Scientist: The target is holo-[acyl-carrier-protein] synthase from Lachnoclostridium phytofermentans: MIFGIGTDMIEINRVVKACERKTFLTKIYTEQEQKLLLSDIRKAASNFAVKEAVVKMFGTGFRAIAPNEIEVLRDNLGKPYVNLYGNAEILAKEHNVERIHVSITNTKELVSAYVIGEIIRE

The starting nanobody, numbered sequentially along its chain, is: EVQLVESGGGLVQPGRSLTLSCAASGFTFGRKSMGWYRQAPGKQRELVAAISRGGGYYADSVKGRFTISRDNAKNSIYLQMNSLRPEDTALYYCARLNFKPRRSEDVWGQGTQVTVSS

Here is the predicted structure of the unmutated complex.
Amino acid sequence: MIFGIGTDMIEINRVVKACERKTFLTKIYTEQEQKLLLSDIRKAASNFAVKEAVVKMFGTGFRAIAPNEIEVLRDNLGKPYVNLYGNAEILAKEHNVERIHVSITNTKELVSAYVIGEIIRE
Amino acid sequence: EVQLVESGGGLVQPGRSLTLSCAASGFTFGRKSMGWYRQAPGKQRELVAAISRGGGYYADSVKGRFTISRDNAKNSIYLQMNSLRPEDTALYYCARLNFKPRRSEDVWGQGTQVTVSS
């Protein structure tokens, strides 16, 4: 069962420039995400777009959830996935959201992210 | 092996209090999000209260009456239930919350029964 859908589109350069500030990096990205950014800084924009899309899916904004509670990584096939921590994790459990599906697409200048939250029935 | 053991349930009259306890073992407790769920007969399991490093959660039906707390030294969480009502009657489960790729990997205890009746 689909709980909800979120999407976001972001200018890559604006996020990459913001990452020049360490306070932005530590506030927005987990340590594992920051390691990912060492190999490809443009993934900062992709990951930020996913975080925004997740927040839109829940409809709460970042007031209830810190951005670094939504961790965006890549699996062995390069597919994006989401780990949740803290209040983001609790919010997902509150709504019985057990899976979050993620898709990312980009041009040279823009990145779009799409997420679908799924409630798994027994 | 991860284990969660609930205790403290029982039969109580409306308006009384109970404290539930959950002892955890088999994992690094300190920063894991933990929660209490309940399931009444014929109803779906619901999250009642949760505690994380960044804050907590209470279901609207228990706000102001229930308090979740944790003691990292004892690897335990607690649910203080005040002003109990018949609709709080349920099997209460302790859970370690864990959101991983493609599915949830929560760990559950066996539950402790709370019955609120005259």

Colleague: Every structure here is modelled, and every statement about binding is a prediction drawn from those models, not a measurement.

Scientist: The first candidate combines A50M in the binder's CDR2 with D106Y in CDR3. How does it fare?

Colleague: It is predicted to bind worse, so the starting design remains our reference. There, binder A50 rests against I90 on a target helix, and binder D106 forms a salt bridge with target K93. The candidate cannot be placed reliably, so its contacts are unknown. Crowding by methionine or loss of the negative charge could each be responsible.

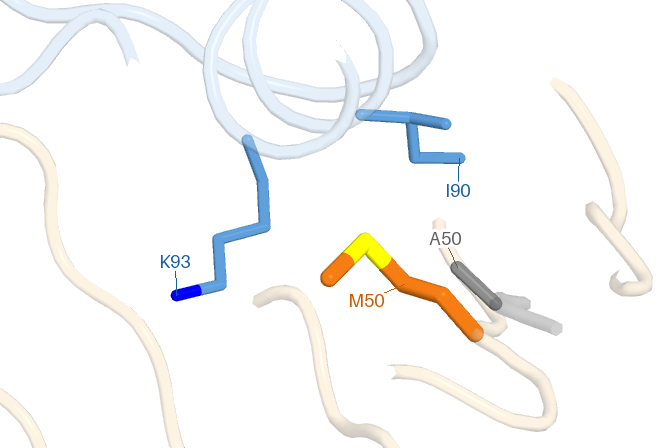
A50M is shown with target I90 and K93, with the old side chain in gray, the new one in orange and target residues in blue. Each close-up shows one of several predicted models, with close polar atoms joined by dashes; the text goes by what most predictions agree on, which may be fewer bonds.

Scientist: What about L97F, in CDR3?

Colleague: That is predicted to bind far better, and it becomes the reference. Like leucine, phenylalanine lies against E89 and K93 of the target helix, and its flat ring may cover their hydrocarbon portions more fully. Contacts also shift in CDR1. Binder S33 loses its hydrogen bond to E89, while binder R31 now packs against target Y85 and hydrogen-bonds to the backbones of N68 and G86. Some of the benefit may therefore be indirect.

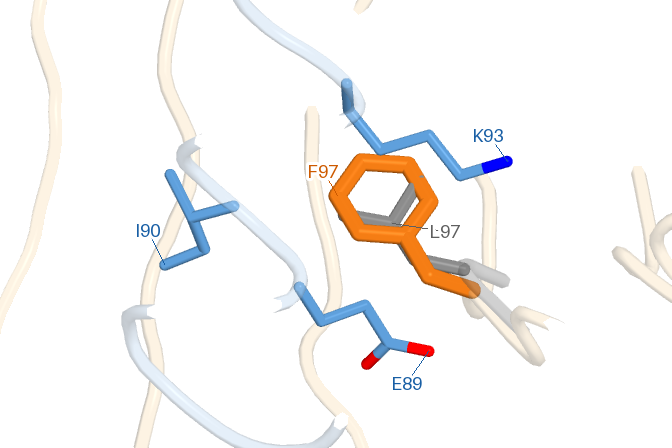
L97F is shown beside target E89, I90 and K93.

Scientist: With F97 in place, what does K32Y in CDR1 do?

Colleague: By the model, it makes binding less likely. The lysine forms a salt bridge with target E89, hydrogen-bonds to the L84 backbone and leans on Y85. Tyrosine finds no lasting contact, and neighboring binder R31 loses its hold on N68, Y85 and G86. A flexible, positive side chain seems better suited to this spot beside a glutamate.

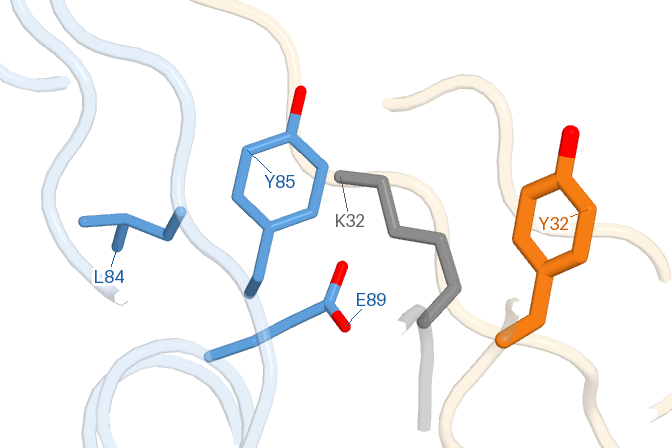
K32Y appears with target L84, Y85 and E89.

Scientist: And G56S, in CDR2?

Colleague: It is predicted to bind about as well as the reference, so glycine stays. G56 only grazes target N87 and I90, and serine makes no persistent contact. The added hydroxyl apparently has no partner on the target.

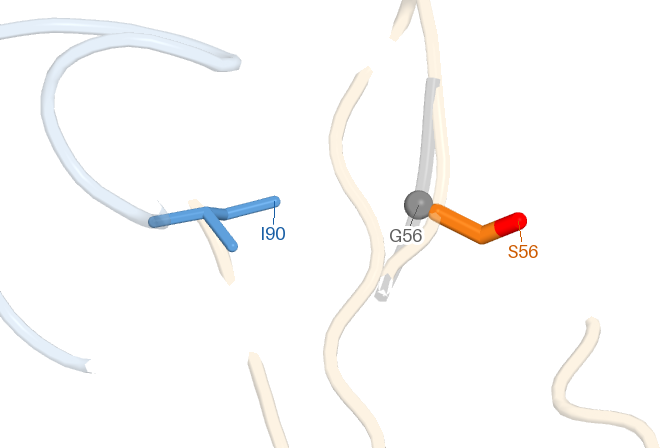
G56S is shown with target I90.

Scientist: Suppose CDR2 takes A50Y and G56N together.

Colleague: The pair is computed to be strongly unfavorable. In the reference, A50 sits against target I90 and G56 is peripheral, but the candidate has no dependable bound arrangement to compare. Both candidates that enlarge position 50 fare poorly, which suggests limited room beside I90. Each carries another substitution, though, so that remains an inference.

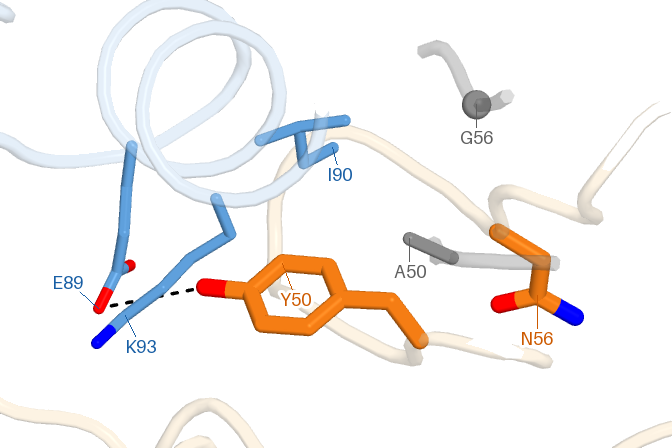
A50Y and G56N are shown with target E89, I90 and K93.

Scientist: R102E reverses a charge in CDR3. What follows?

Colleague: Predicted binding is essentially unchanged, and the reference keeps arginine. Either residue uses its backbone to hydrogen-bond with R99, on a target strand. A main-chain contact can survive a change of side chain, which may be why the charge matters so little.

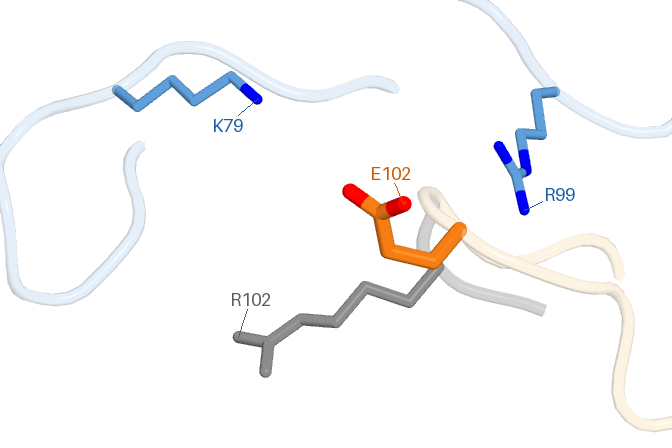
R102E appears alongside target K79 and R99.

Scientist: How about R31K in CDR1 with F99V in CDR3?

Colleague: That candidate is much less likely to bind, by the model. Binder F99 nestles between the target's helix and strands, touching L84, E89, A92, E98, R99 and I100. Valine reaches only L84 and K93, and the backbone hydrogen bond to E89 is gone. Binder K31 still touches Y85 but lacks arginine's bonds to N68 and G86, and binder D106 ends up near the similarly charged target E98. An underfilled pocket at 99 is a plausible cause, although the substitutions aren't separated.

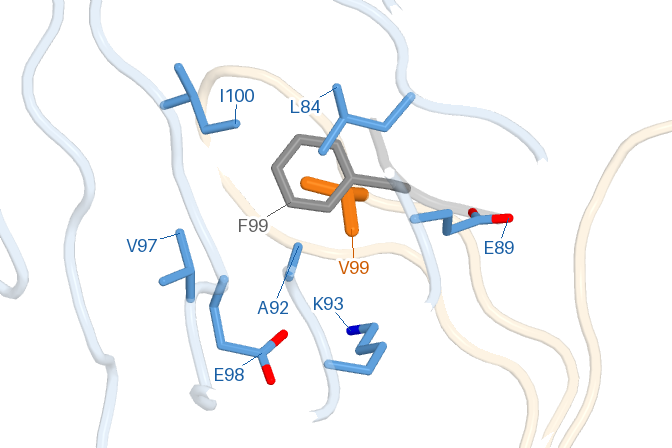
F99V is shown among target L84, E89, A92, K93, V97, E98 and I100.

Scientist: What happens with a larger ring at binder position 97, F97W?

Colleague: It is predicted to bind worse, so F97 stays. Tryptophan keeps the packing against target E89 and K93 and adds I90, and binder S33 regains its bond to E89. However, framework residue L47 loses contact with K93, and binder D106 approaches the negative E98. The bigger ring may gain its own contact at the expense of its neighbors' fit.

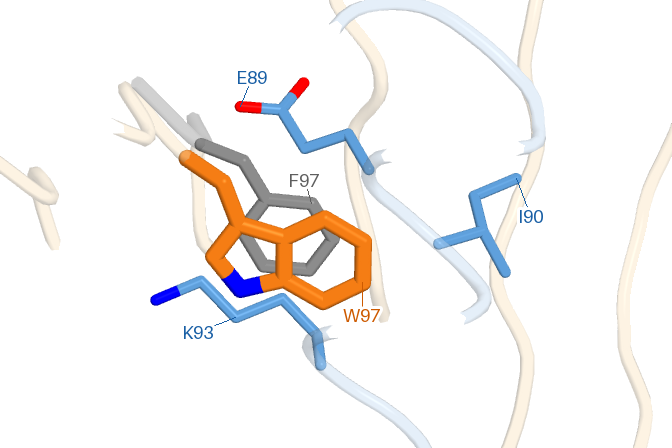
F97W is shown next to target E89, I90 and K93.

Scientist: And G55L, in CDR2?

Colleague: That is computed to be unfavorable. Glycine brushes target N87 and I90, while leucine brushes only N87. Such faint contacts don't explain the result, though the loop may need glycine's backbone freedom.

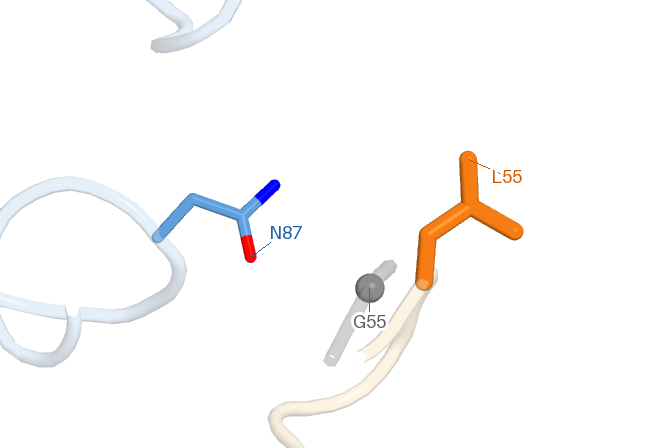
G55L appears with target N87.

Scientist: The next candidate pairs F99L with D106G, both in CDR3.

Colleague: It is predicted to bind far worse. It gives up the ring that sits among target L84, A92 and I100, along with the carboxylate that pairs with K93. No trustworthy complex emerges, so I can't say what leucine and glycine touch or which loss matters more.

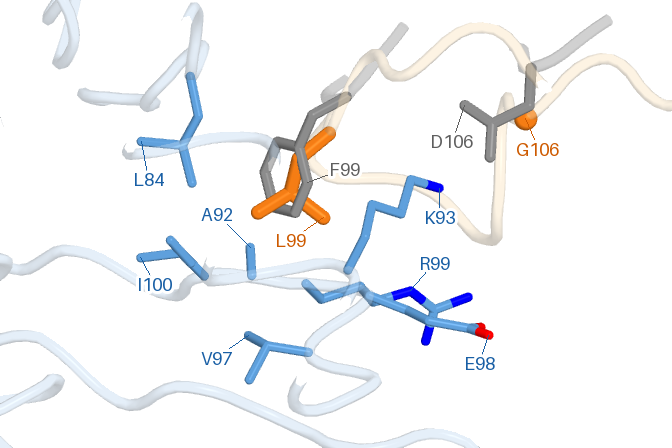
F99L and D106G are shown with target L84, A92, K93 and V97 through I100.

Scientist: N98Q lengthens a CDR3 side chain by one carbon. What is the effect?

Colleague: Binding becomes less likely, by the model. Glutamine preserves the backbone hydrogen bond to target E89, and the losses appear in CDR1. Binder R31 lets go of Y85 and G86, and binder K32 loses its bond to the L84 backbone. Position 98 may help set how the binder's loops sit together.

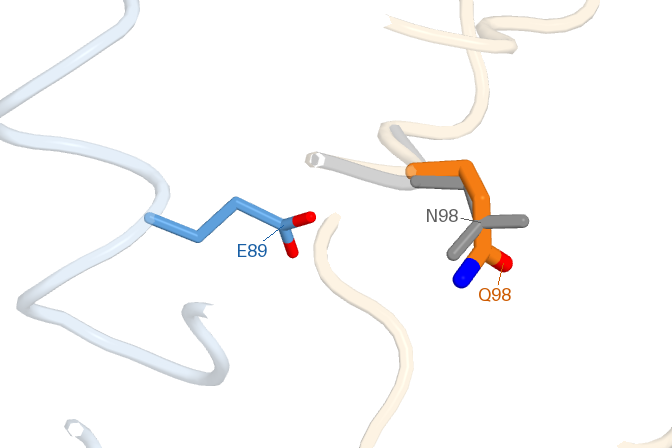
N98Q is shown beside target E89.

Scientist: And threonine there, N98T?

Colleague: That is computed to be very unfavorable, so asparagine stays. The residue's backbone hydrogen bond moves from target E89 to K93. Binder S33 picks up a bond to E89, but R31 parts from target N68, Y85 and G86. Threonine branches close to the backbone and might reshape the loop, though the contacts alone don't account for the size of the drop.

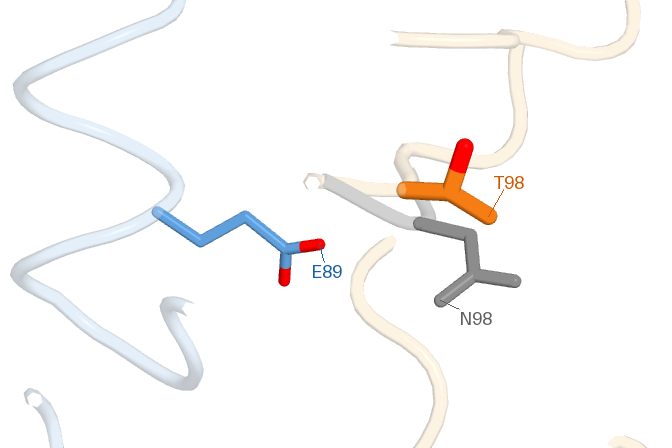
N98T appears with target E89.

Scientist: What do P101R and R102G do together in CDR3?

Colleague: They make binding far more likely, by the model, and both join F97 in the new reference. Previously, P101 rested on target Y81 and the R102 backbone bonded to R99. Now R101 keeps the Y81 contact while its backbone bonds to N83 and to the main chain of V82. G102 pairs backbone to backbone with target V82 and I100, as binder F99 now does with L84. Binder L47 also gains contact with E94, and the N98 backbone with K93, although R31 loses its contacts with N68, Y85 and G86.

Proline has no backbone NH to donate, and glycine can adopt conformations that other residues resist. Together the changes plausibly let CDR3 lie along the target's strands, but neither can be credited alone.

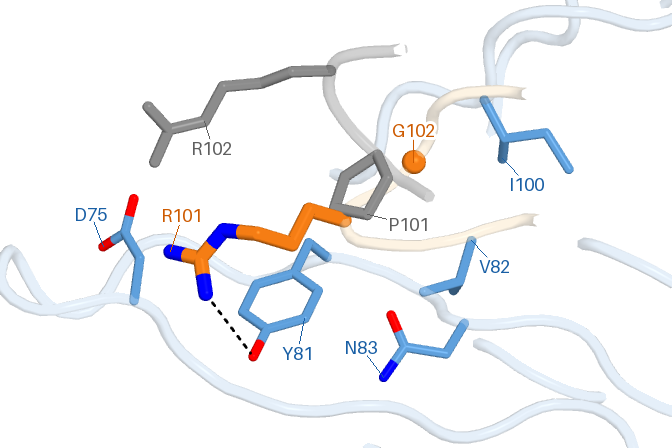
P101R and R102G are shown with target D75, Y81, V82, N83 and I100.

Scientist: From that reference, how does S33E in CDR1 fare with G56L in CDR2?

Colleague: The candidate is predicted to bind worse. S33 only skims target G86 and E89. Glutamate packs against G86 and bonds to its backbone, but brings a negative charge close to E89. L56 has no stable contact, where glycine grazed N87 and I90. Elsewhere, binder R45 gains a salt bridge with target E122, F99 trades packing on A92 for E89, and N98 loses its bond to K93. Repulsion from E89 may outweigh the gains, though G56L could contribute.

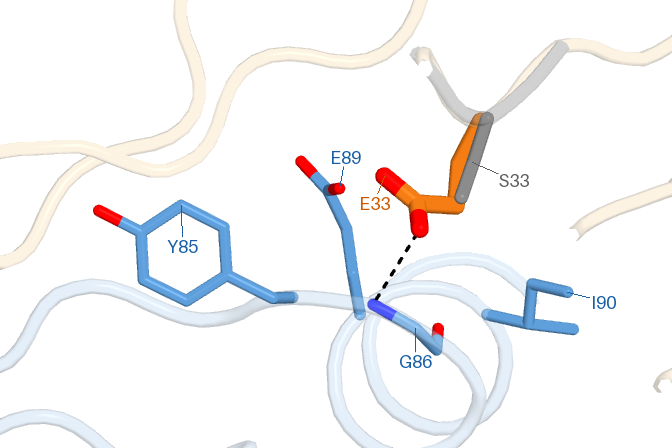
S33E appears among target Y85, G86, E89 and I90.

Scientist: What about G54T in CDR2 with N98D in CDR3?

Colleague: The pair is computed to be roughly neutral and isn't carried forward. Position 54 exchanges a glancing contact with target N87 for one with E69. Binder D98 keeps the backbone bonds to E89 and K93, despite sharing E89's charge. Aspartate closely matches asparagine in shape, unlike glutamine or threonine, so shape may matter most here. The different reference and the accompanying substitution make that tentative.

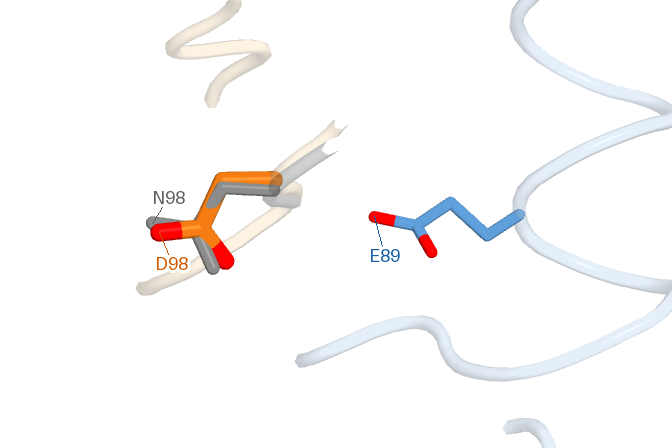
N98D is shown next to target E89.

Scientist: And K100R with R101G, in CDR3?

Colleague: That candidate is about as likely to bind, by the model, so the reference stands. Binder R100 still lies against target N83 and Y85, without lysine's hydrogen bond to Y85. G101 retains the backbone bond to N83 but loses Y81 and V82. Binder F99 gains packing against E89, while the L47 contact with E94, the N98 bond to K93 and the D106 packing against K93 disappear. The contacts don't explain why this costs so little, but arginine at 101 appears dispensable in this pairing.

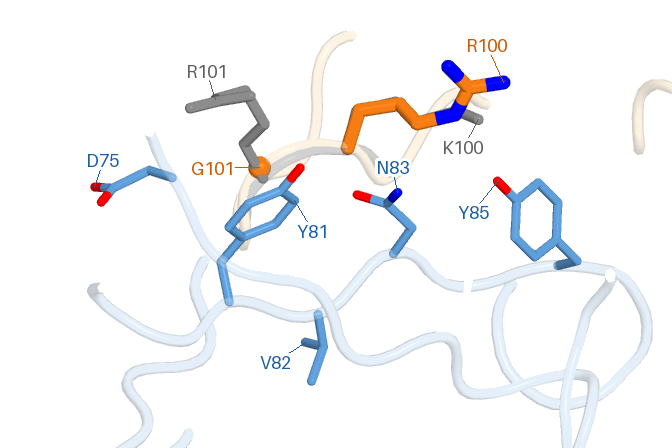
K100R and R101G are shown with target D75, Y81, V82, N83 and Y85.

Scientist: F97L and R101P restore two starting residues while keeping G102. What happens?

Colleague: The result is predicted to bind far worse. Leucine touches target K93 but misses E89, which phenylalanine also covers. Proline stays against Y81 but loses the backbone bonds to V82 and N83. This fits the earlier preference for F97 and the idea that proline obstructs strand pairing, without showing each one's share.

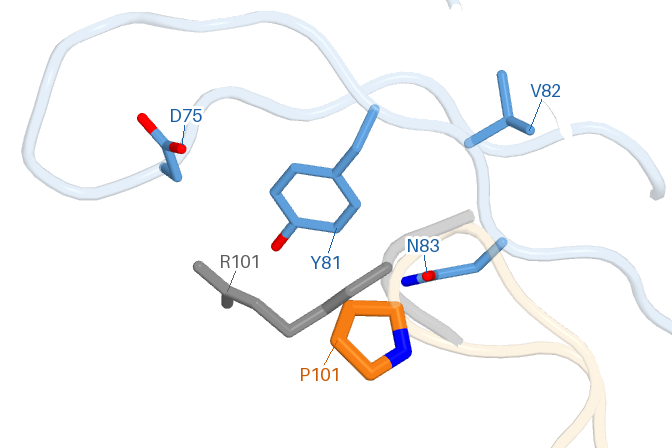
R101P appears with target D75, Y81, V82 and N83.

Scientist: S104E with D106A moves a negative charge along CDR3. How does that compare?

Colleague: It is computed to be strongly unfavorable. In the reference, S104 hydrogen-bonds to target K93 while D106 packs against that lysine and forms a salt bridge with it. E104 takes over the salt bridge, packs against K93 and keeps serine's contacts with target E98, but its charge sits near E89. A106 hardly reaches K93, and binder N98 loses its bond there. A salt bridge to the same lysine may be worth less when made from such acidic surroundings.

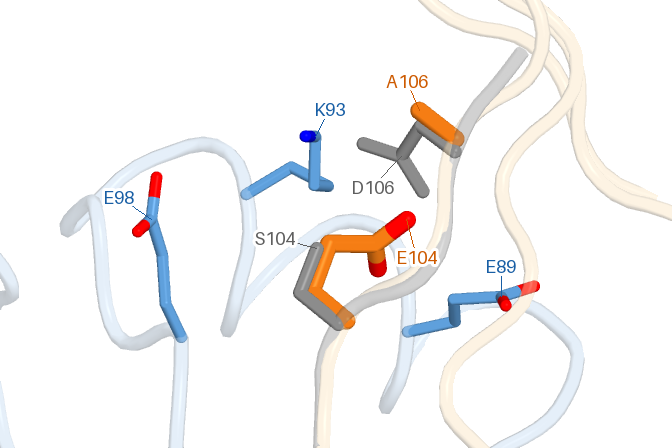
S104E and D106A are shown with target E89, K93 and E98.

Scientist: What about K100L and G102Q, also in CDR3?

Colleague: By the model, that candidate is far less likely to bind. Leucine keeps the packing against target N83 and Y85 but lacks the hydrogen bond to Y85. Q102 retains glycine's backbone pairing with V82 and I100, yet neighboring R101 loses its own with V82. Binder L47 also loses E94, and N98 loses K93, while R31 and S33 gain contacts around Y85, G86 and E89. Glutamine may strain a conformation that suits glycine, but leucine could also be responsible.

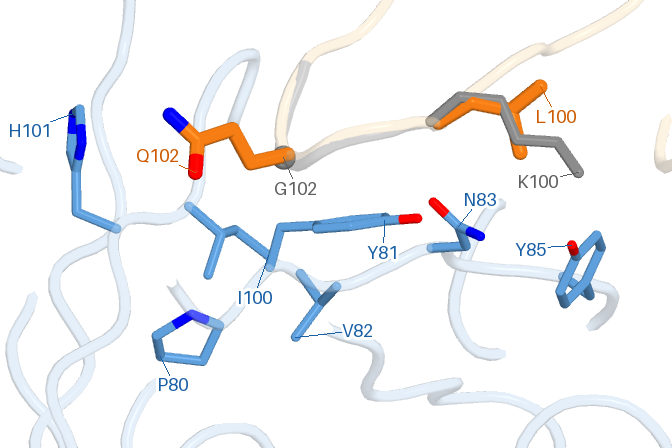
G102Q and K100L appear with target P80 through N83, Y85, I100 and H101.

Scientist: Which design comes out best overall?

Colleague: The one carrying L97F, P101R and R102G. It is predicted to bind far better than the start, with a confidently modelled interface. Its sequence is: EVQLVESGGGLVQPGRSLTLSCAASGFTFGRKSMGWYRQAPGKQRELVAAISRGGGYYADSVKGRFTISRDNAKNSIYLQMNSLRPEDTALYYCARFNFKRGRSEDVWGQGTQVTVSS

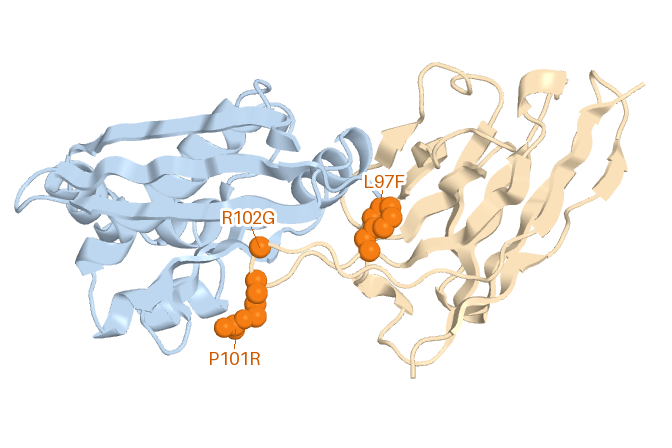
The whole final complex shows the target in pale blue and the binder in pale orange, with side chains that differ from the start as orange spheres.

Scientist: So what does this target want from a binder?

Colleague: The predictions favor a CDR3 that pairs its backbone with the target's strands, at V82, L84, E98 and I100, while covering the adjacent helix. That goes with avoiding proline at binder position 101 and having glycine at 102. Phenylalanine is favored at 97, over both leucine and tryptophan, against target E89 and K93. Paired substitutions also support keeping binder F99 in its pocket, and the small polar S104 and acidic D106 around target K93.

Around that core, the predictions favor lysine at binder position 32, an asparagine-like shape at 98 and glycine at 55. Binder K100 covers target N83 and Y85, while L47, A50 and Y57 lie along the helix at I90, K93 and E94, although 47 and 57 are never varied. The likely things to avoid, each inferred from paired substitutions, are bulk at 50, a smaller side chain at 99, and glutamate at 33 or 104, where it approaches target E89.